# Designing an antibody against an acidic face of a WapI protein

The site on this WapI family immunity protein from Lachnospiraceae is crowded with carboxylates, interspersed with nonpolar side chains and an arginine. Carboxylates are costly to strip of water, so a binder that covers them must offer something in return.

Target: MDNKLELNLDGTLVTLQIEDYKKRDWCNCTMRVHSDFISYDLCDDETFESDEIDIMITWFKKLLSGDIEEIEELEFTEPFVEFQLYPATEDCDVSADWRFCLWYDEETRKQVFTNNYLILDMDRDDIEMLVKYLESLSD

Starting antibody Fv: VH: EVQLVESGAEVKKPGSSVKVSCKASGGIFSNNAITWVRQAPGQGLEWVGGFLLRRGTANYAQKFQGRVTITADESTSTAYMELTSLTSEDTAVYYCARSISRSYRWLDPWGQGTLVTVSS VL: DIQLTQSPSSLSASVGDRVTITCQASQDVYYRLNWYQQKPGKAPNLLIYDIDELQTGVPSRFRGSGSGTDFTFTISSLQPEDIATYYCQQSDLKTVTFGQGTRLEIK

Computed backbone of the complex, before any changes:
């Protein structure tokens, strides 16, 4: 299995690579979001605790199986990303927003997070690919 | 290593406010979480609220929402908890505690505690 | 809100006894369950984090176990200095919850 996830979200290429999946510890991640107007990179940074990956898998699987009745938000200890989960309706299948928090380094090398986000929509197939990738980390 | 030193004991009248400080020494203050836990005489531990320095956000127990404000000053490595509209039920020892995890995950070390007495 | 219920609320045991305290969460807390010891007049002290990891300097007679919603704290052979109140604690990103505490006394 590839140690990297690649998604094309409406013409925006998103890659996710989780480097150091560790029991009860931080996972270093590299994420890249790239399109004609946007380049966002997070390189080898502590983004998720391992149990936050377990929480993601649990909630996305509930979304896919129809076990979620309301819109749900997934937040993390580090604010690099968020997800918003949309259960199916009469007219639309399940979907999710993958939200990337914009930040900058100040002179002291401290990341300063903003309230501005890149928001990318995921359909069922994108969500299934994400879950499959995350589940492969514990193999 | 890291030590947390709290401000001195306070005696307050009902309806007033108290502001307790918690100064960290010997370690990194930024990227940690700071929390406030109180203990009334003979009672258990009760979370008041906390501050996630990495996120720059405060969280409060619902019981204290609207009466408590928790802030941090990174330049002095000091956190503050202000509690308003005091009643005798607020008489307690107020502890600050740190989590080295960037969230409130586990709490180590703890401050020595600040006794706040609210009496007429 | 997540609630933590400890059992028993108090107990007496003899030196050398095996002591067991339980903590039940109202929902899954994953690995985020910790145990603290508080001696009279002192701040709480972290003993065990992430269910079963001993904090540096904590004697090996202390042990944590459990998963999901059901957790256990054990002292394998009670010592006189173990007189204290013991608390379980969980946190998520926005809240911290303590159990009500278990007061341990020596017979």
């Amino acid at each position: 299995m590839d140690n990297k996830l690649e998604l094309n979200l409406d013409g925006t290429l998103v890659t996710l690579q989780i480097e150091d999946y560790k029991k009860r510890d931080w996972c270093n991640c590299t994420m890249r979001v790239h399109s004609d107007f946007i380049s966002y990179d997070l390189c080898d940074d502590e983004t998720f605790e391992s149990d936050e990956i377990d929480i993601m898998i649990t909630w996305f699987k509930k979304l896919l199986s129809g076990d979620i009745e309301e819109i749900e938000e997934l937040e993390f200890t580090e604010p690099f990303v968020e997800f918003q989960l949309y259960p199916a309706t009469e007219d639309c299948d399940v979907s999710a927003d993958w939200r990337f928090c914009l930040w900058y380094d100040e002179e002291t090398r401290k990341q300063v997070f903003t309230n501005n986000y890149l928001i990318l929509d995921m359909d069922r197939d994108d969500i299934e690919m994400l879950v499959k990738y995350l589940e492969s980390l514990s193999d | 290593e890291v030590q947390l030193v709290e401000s001195g004991a306070e005696v307050k009248k009902p309806g007033s406010s108290v502001k307790v400080s918690c100064k960290a020494s010997g370690g990194i203050f930024s990227n940690n979480a700071i929390t406030w836990v109180r203990q009334a005489p003979g009672q258990g531990l009760e979370w008041v609220g906390g501050f996630l320095l990495r996120r720059g956000t405060a969280n409060y127990a619902q019981k204290f929402q609207g009466r408590v404000t928790i802030t941090a000053d990174e330049s002095t490595s000091t956190a503050y908890m202000e509690l308003t509209s005091l009643t005798s039920e607020d008489t307690a020892v107020y502890y600050c505690a740190r989590s080295i995890s960037r969230s409130y995950r586990w709490l180590d070390p703890w401050g020595q505690g600040t006794l706040v007495t609210v009496s007429s | 809100d997540i609630q933590l219920t400890q059992s028993p609320s108090s107990l007496s045991a003899s030196v050398g006894d095996r002591v067991t305290i339980t903590c039940q969460a109202s929902q899954d807390v994953y690995y985020r369950l910790n145990w603290y010891q508080q001696k009279p007049g002192k701040a709480p002290n972290l003993l065990i984090y992430d269910i079963d990891e001993l904090q540096t300097g904590v004697p090996s007679r202390f042990r944590g176990s459990g998963s999901g919603t059901d957790f256990t704290f054990t002292i394998s052979s009670l010592q006189p200095e173990d007189i204290a109140t013991y608390y379980c604690q969980q946190s998520d990103l926005k809240t911290v919850t303590f159990g009500q505490g278990t007061r341990l006394e020596i017979k």

All structures and outcomes here are model predictions, plausible but untested by experiment. Binder residues are labelled VH or VL, and numbering is sequential along each chain. Each round is compared with the reference, the best design so far, and only edits that improve on it are carried forward.

## Round 1: VH R54→I

VH R54 lies against target E78, forms a salt bridge with it and hydrogen-bonds to target Q111. The change is to isoleucine. Predicted effect on the binder's hold: neither appreciably tighter nor looser.

Isoleucine still touches target E78, while VH R55 gains a salt bridge to target E75 and VL L93 reaches target T77. These gains may offset the lost polar bonds. The starting design remains the reference.

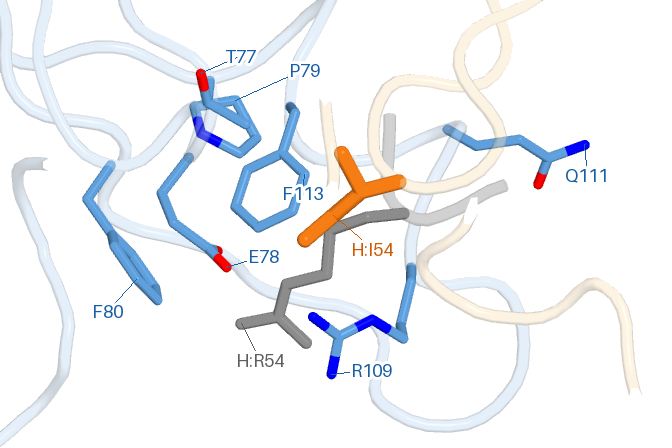
VH R54→I near target E78 and Q111, with the old side chain gray, the new one orange and target residues blue. Throughout, dashed lines are the polar contacts of just the one model drawn; the description keeps to bonds found in a majority of the models.

## Round 2: VH R55→I and VL R32→L

VH R55 hydrogen-bonds to the backbone of target F76 and rests on target P79. VL R32 pairs with target E49, D51 and E52. Together, the edits are predicted to weaken binding greatly.

No reliable pose emerges. Aliphatic side chains cannot replace either arginine's polar bonds, and either loss could be responsible.

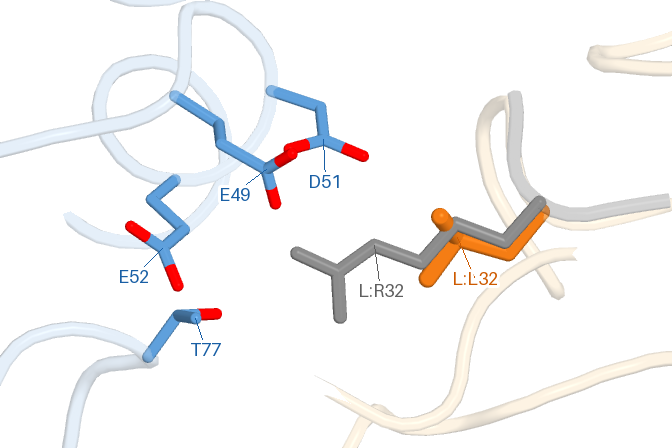
VL R32→L, overlaid on the reference pose beside target E49, D51 and E52.

## Round 3: VH R102→K and VL R32→E

VH R102 lies against target W26 and E78 and forms salt bridges with target E46 and E78. VL R32 engages the target's acidic cluster of E49, D51 and E52. In this variant, the modelled hold is far weaker.

The binder's placement is uncertain. Glutamate probably repels the cluster, leaving it open whether lysine alone could serve at VH 102.

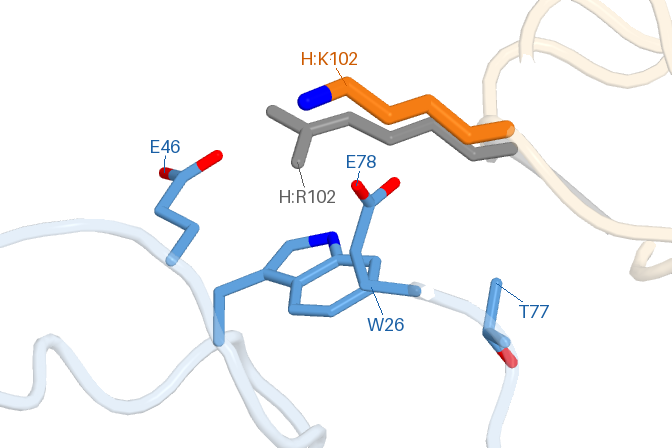
VH R102→K, overlaid on the reference pose beside target W26, E46 and E78.

## Round 4: VH R54→I and VH R105→E

VH R54 contacts target E78 and Q111, and VH R105 pairs with target E49 and D51. The change combines the earlier isoleucine with a charge reversal. Predicted effect on the hold: much looser.

There is no dependable pose. Since the isoleucine alone is about neutral, the likely cause is VH E105 facing like charges.

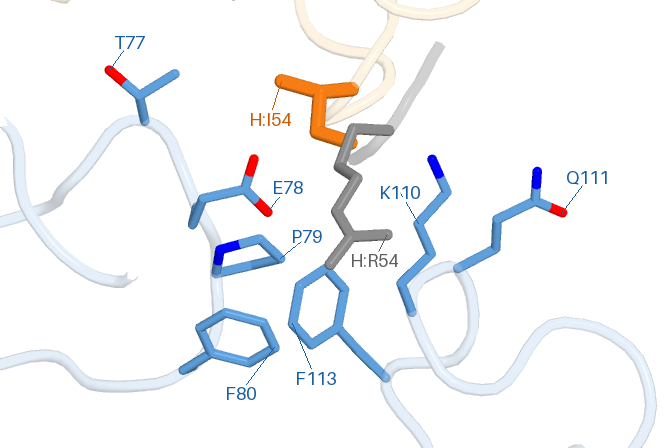
VH R54→I near target E78, Q111 and F113.

## Round 5: VH R54→Q and VL Y30→D

VH R54 bonds to target E78 and Q111, while VL Y30 leans on target I55. These edits sharply weaken predicted binding.

The complex is poorly defined. Round 1 suggests that VH 54 can lose its charge, so suspicion falls on aspartate replacing a ring beside a nonpolar residue, though glutamine may contribute.

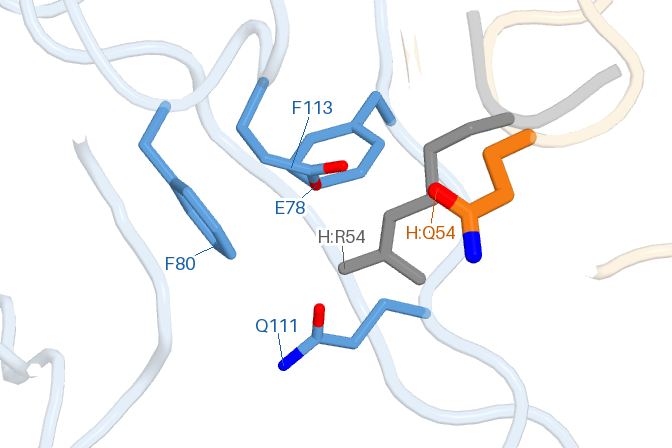
VH R54→Q, overlaid on the reference pose beside target E78, Q111 and F113.

## Round 6: VL Y30→F and VL Y31→I

VL Y30 touches target I55, and its CDR-L1 neighbour Y31 lies against target R24. In the double variant, the predicted hold is stronger, and it becomes the reference.

VL F30 covers both I55 and T58 on a target helix, VL I31 meets target D51, and VH R55 gains a hydrogen bond to the backbone of target T77. Better nonpolar packing along the helix is a plausible reason, but the edits cannot be credited separately.

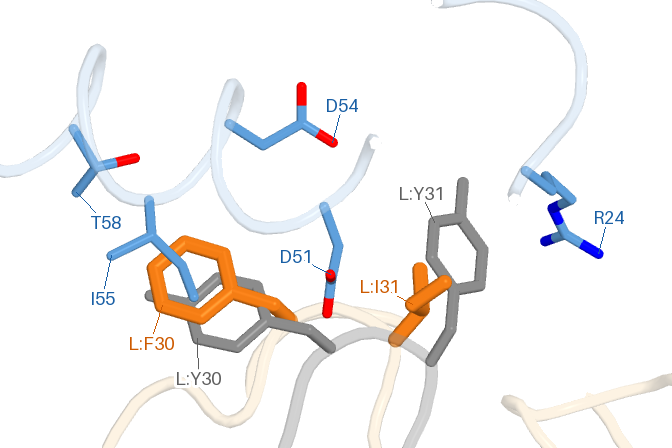
VL Y30→F and Y31→I with target R24, D51, I55 and T58.

## Round 7: VL R32→N and VL K94→R

VL R32 binds the target's acidic cluster, and VL K94 pairs with target E75. The change neutralises the first and keeps the second positive. Expected effect on the hold: far looser.

The model finds no convincing arrangement. Short, uncharged asparagine seems the likelier culprit, although the new arginine is untested alone.

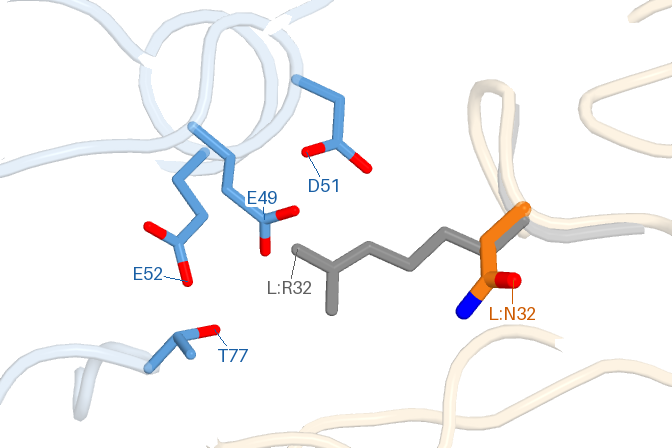
VL R32→N, overlaid on the reference pose beside target E49, D51 and E52.

## Round 8: VH R105→E and VL F30→Y

VH R105 bridges target E49 and D51, and VL F30 covers target I55 and T58. The pair of edits greatly weakens computed binding.

The pose is unreliable. Tyrosine at VL 30 is accommodated in the starting design, so repulsion from VH E105 is again the probable cause.

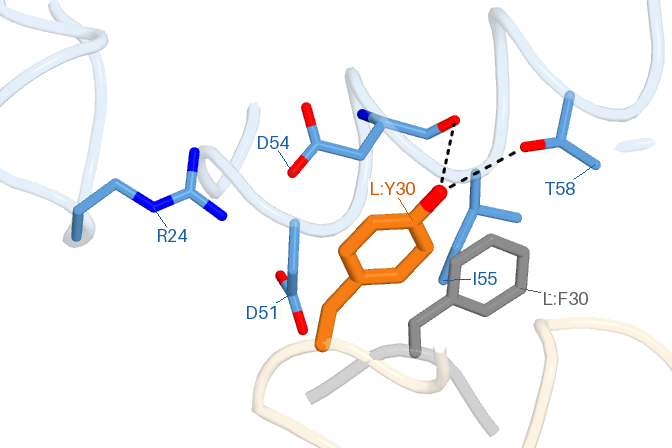
VL F30→Y near target D54, I55 and T58.

## Round 9: VH R102→Y and VL I31→M

VH R102 rests on target W26 and pairs with target E46 and E78, while VL I31 touches target D51. In this variant, the predicted hold is much weaker.

New contacts cannot be assigned. Tyrosine could pack against tryptophan but cannot form the salt bridges, which may explain the loss. Methionine's share is unknown.

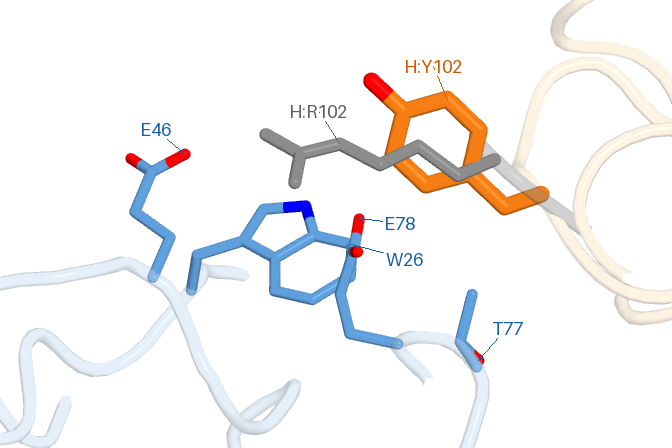
VH R102→Y with target W26, E46 and E78.

## Round 10: VH I100→D

VH I100, in CDR-H3, has no persistent contact with the target. The change is to aspartate. Predicted effect on the hold: tighter. The edit joins the reference.

Aspartate makes no lasting contact either, and VH R55 loses its bond to the backbone of target T77. The contacts do not explain the gain, and an effect on loop shape is only a guess.

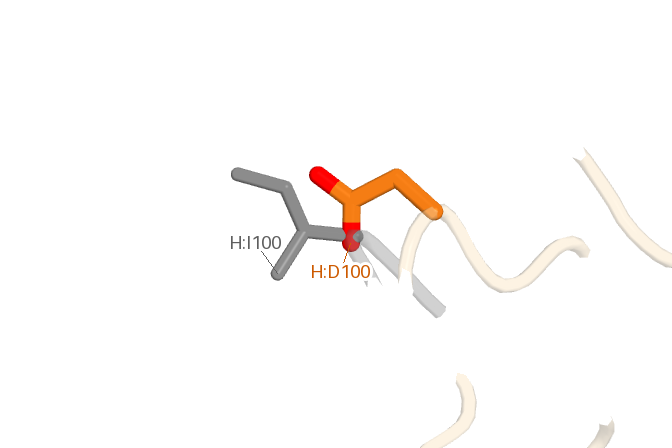
VH I100→D, with no target residue close enough to draw.

## Round 11: VH R105→Y and VL L93→Y

VH R105 pairs with target E49 and D51, and VL L93 sits against the target loop at E75, F76 and T77. Introducing both tyrosines is predicted to weaken binding severely.

No trustworthy pose results. Lost charge pairing, crowding at the loop or both could account for this.

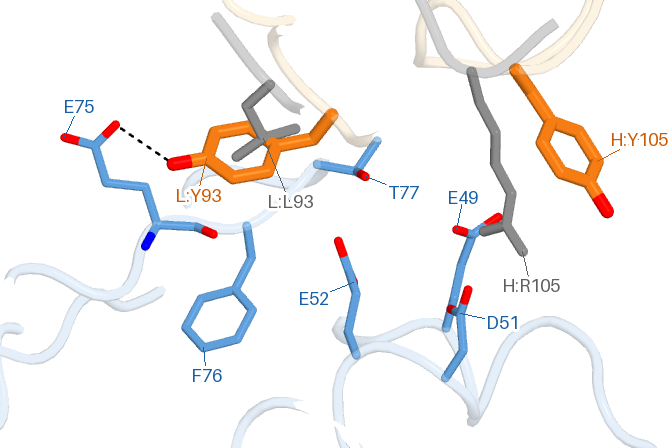
VH R105→Y and VL L93→Y with target E49, D51, E75 and F76.

## Round 12: VH R54→M and VH R55→W

In CDR-H2, VH R54 contacts target E78, Q111 and F113, while VH R55 engages target P79 and the backbone of target F76. With both replaced, the modelled hold is far weaker.

The binding geometry is unresolved. Because VH 54 tolerates isoleucine, bulky tryptophan disrupting the backbone bond is the more likely explanation, though losing both charges may matter too.

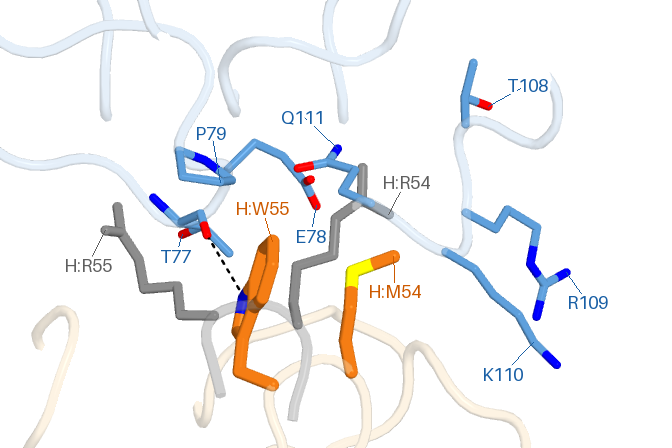
VH R54→M and R55→W near target E78, P79 and Q111.

## Round 13: VL D50→N and VL L93→A

VL D50 makes a backbone hydrogen bond with target R24, and VL L93 spans target E75, F76 and T77. The change removes a charge and shortens the leucine. Computed effect on the hold: much looser.

VL N50 only grazes target R24, and VL A93 reaches only target E75. New contacts from VH S103 to target T77 and from VL F30 to target D54 apparently fail to compensate. Either edit could dominate.

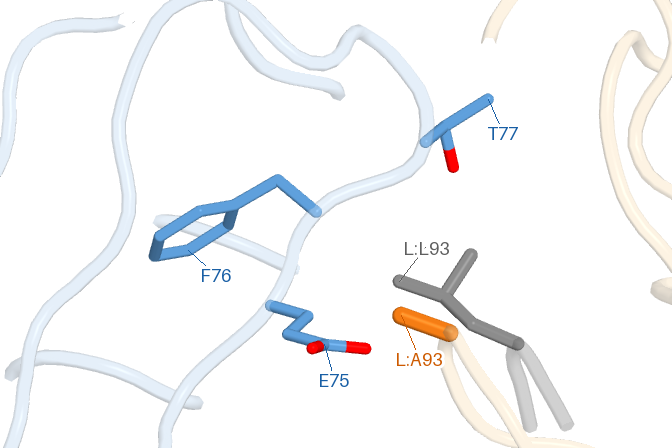
VL L93→A beside target E75, F76 and T77.

## Round 14: VL R32→L and VL D52→R

VL R32 engages the target's acidic cluster, and VL D52 pairs with target R24. These edits weaken predicted binding by a wide margin.

The binder adopts a different pose, with VL L32 on target T58 and VL R52 lacking a stable partner. The lost salt bridges probably help set the original orientation.

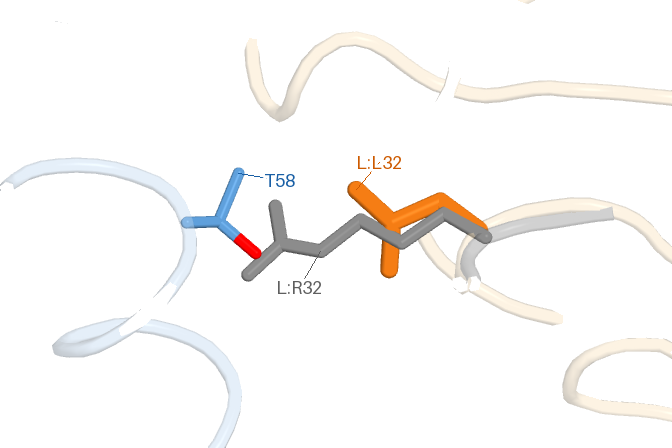
VL R32→L near target T58, with the old binder overlaid on the new pose.

## Round 15: VH R55→W and VH R102→T

VH R55 contacts target F76 and P79, and VH R102 contacts target W26, E46 and E78. In this variant, the expected hold is far weaker.

The model cannot place the binder with confidence. Both arginines grip the same target loop, so removing them together plausibly releases it.

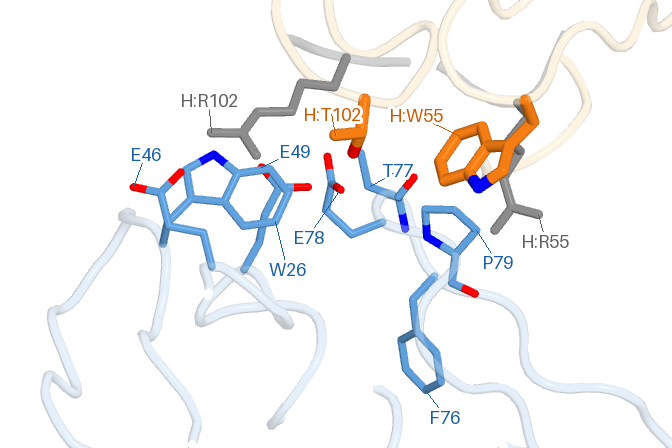
VH R55→W and R102→T, overlaid on the reference pose beside target W26, E46, F76 and E78.

## Round 16: VH L52→I and VL E53→L

VH L52 has no consistent target contact, while VL E53 forms a salt bridge with target R24. The change reshapes one side chain and makes the other nonpolar. Predicted effect on the hold: tighter. Both edits enter the reference.

VL L53 now lies against target R24, and VH I52 still lacks a regular partner. With VL D52 already pairing with that arginine, trading a spare negative charge for packing may suit this acidic target. An indirect contribution from VH I52 remains possible.

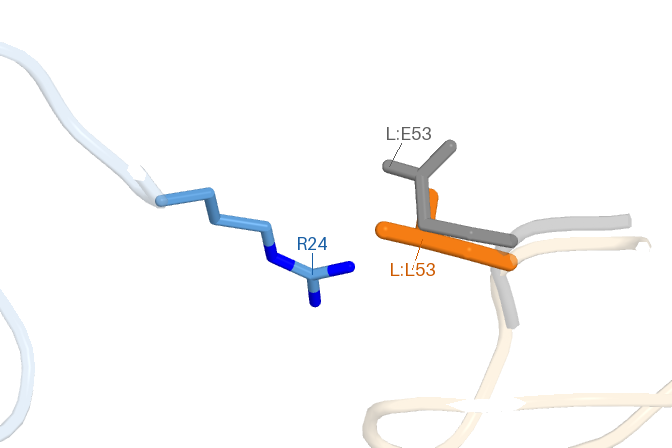
VL E53→L beside target R24.

## Round 17: VL R32→K and VL L53→D

VL R32 pairs with target E49, D51 and E52, and VL L53 rests on target R24. The edits weaken predicted binding and are not kept.

VL K32 retains only target D51, while VL D53 forms a salt bridge with target R24. Lysine's compact amine probably cannot span the cluster as arginine's broad guanidinium does, though restoring an acid at VL 53 may also be costly.

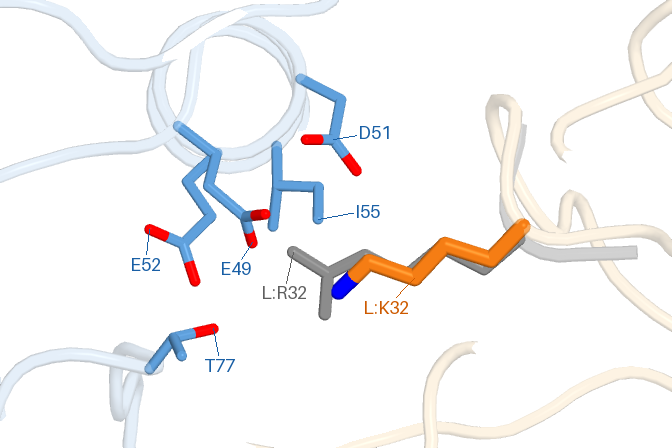
VL R32→K with target E49, D51 and E52.

## The resulting design

The best design comes from round 16 and carries VH L52→I and I100→D with VL Y30→F, Y31→I and E53→L. It is predicted to bind far better than the start, through a confidently modelled interface.

Final sequence: VH: EVQLVESGAEVKKPGSSVKVSCKASGGIFSNNAITWVRQAPGQGLEWVGGFILRRGTANYAQKFQGRVTITADESTSTAYMELTSLTSEDTAVYYCARSDSRSYRWLDPWGQGTLVTVSS VL: DIQLTQSPSSLSASVGDRVTITCQASQDVFIRLNWYQQKPGKAPNLLIYDIDLLQTGVPSRFRGSGSGTDFTFTISSLQPEDIATYYCQQSDLKTVTFGQGTRLEIK

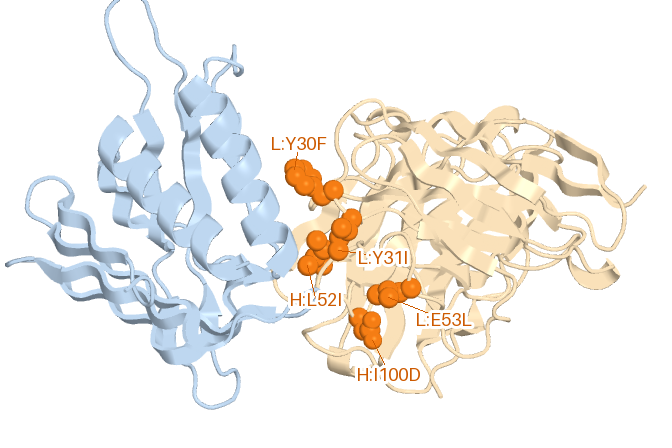
The final complex, with the target pale blue, the binder pale orange and side chains that differ from the start as orange spheres.

## What this target wants

The predictions favor arginines that can engage neighbouring carboxylates at once: VL R32 and VH R105 at the cluster around target D51, and VH R102 at target E46 and E78. They also favor keeping VH R55 on the backbone of target F76. Every variant replacing one of these fares worse, although each carries a second edit. VH R54 is more forgiving, at least toward isoleucine.

Around this charged core, the model prefers nonpolar packing: VL F30 and I31 on the target helix, VL L93 on the target loop around F76, and VL L53 on target R24. The best design also retains VL D50 and D52 near target R24 and VL K94 at target E75. VH D100 helps for reasons the contacts leave unexplained, and VH I52 is untested alone.

The predictions argue against acids facing the target's carboxylates, neutral replacements for the core arginines, and assuming that lysine can stand in for arginine simply because the charge is the same.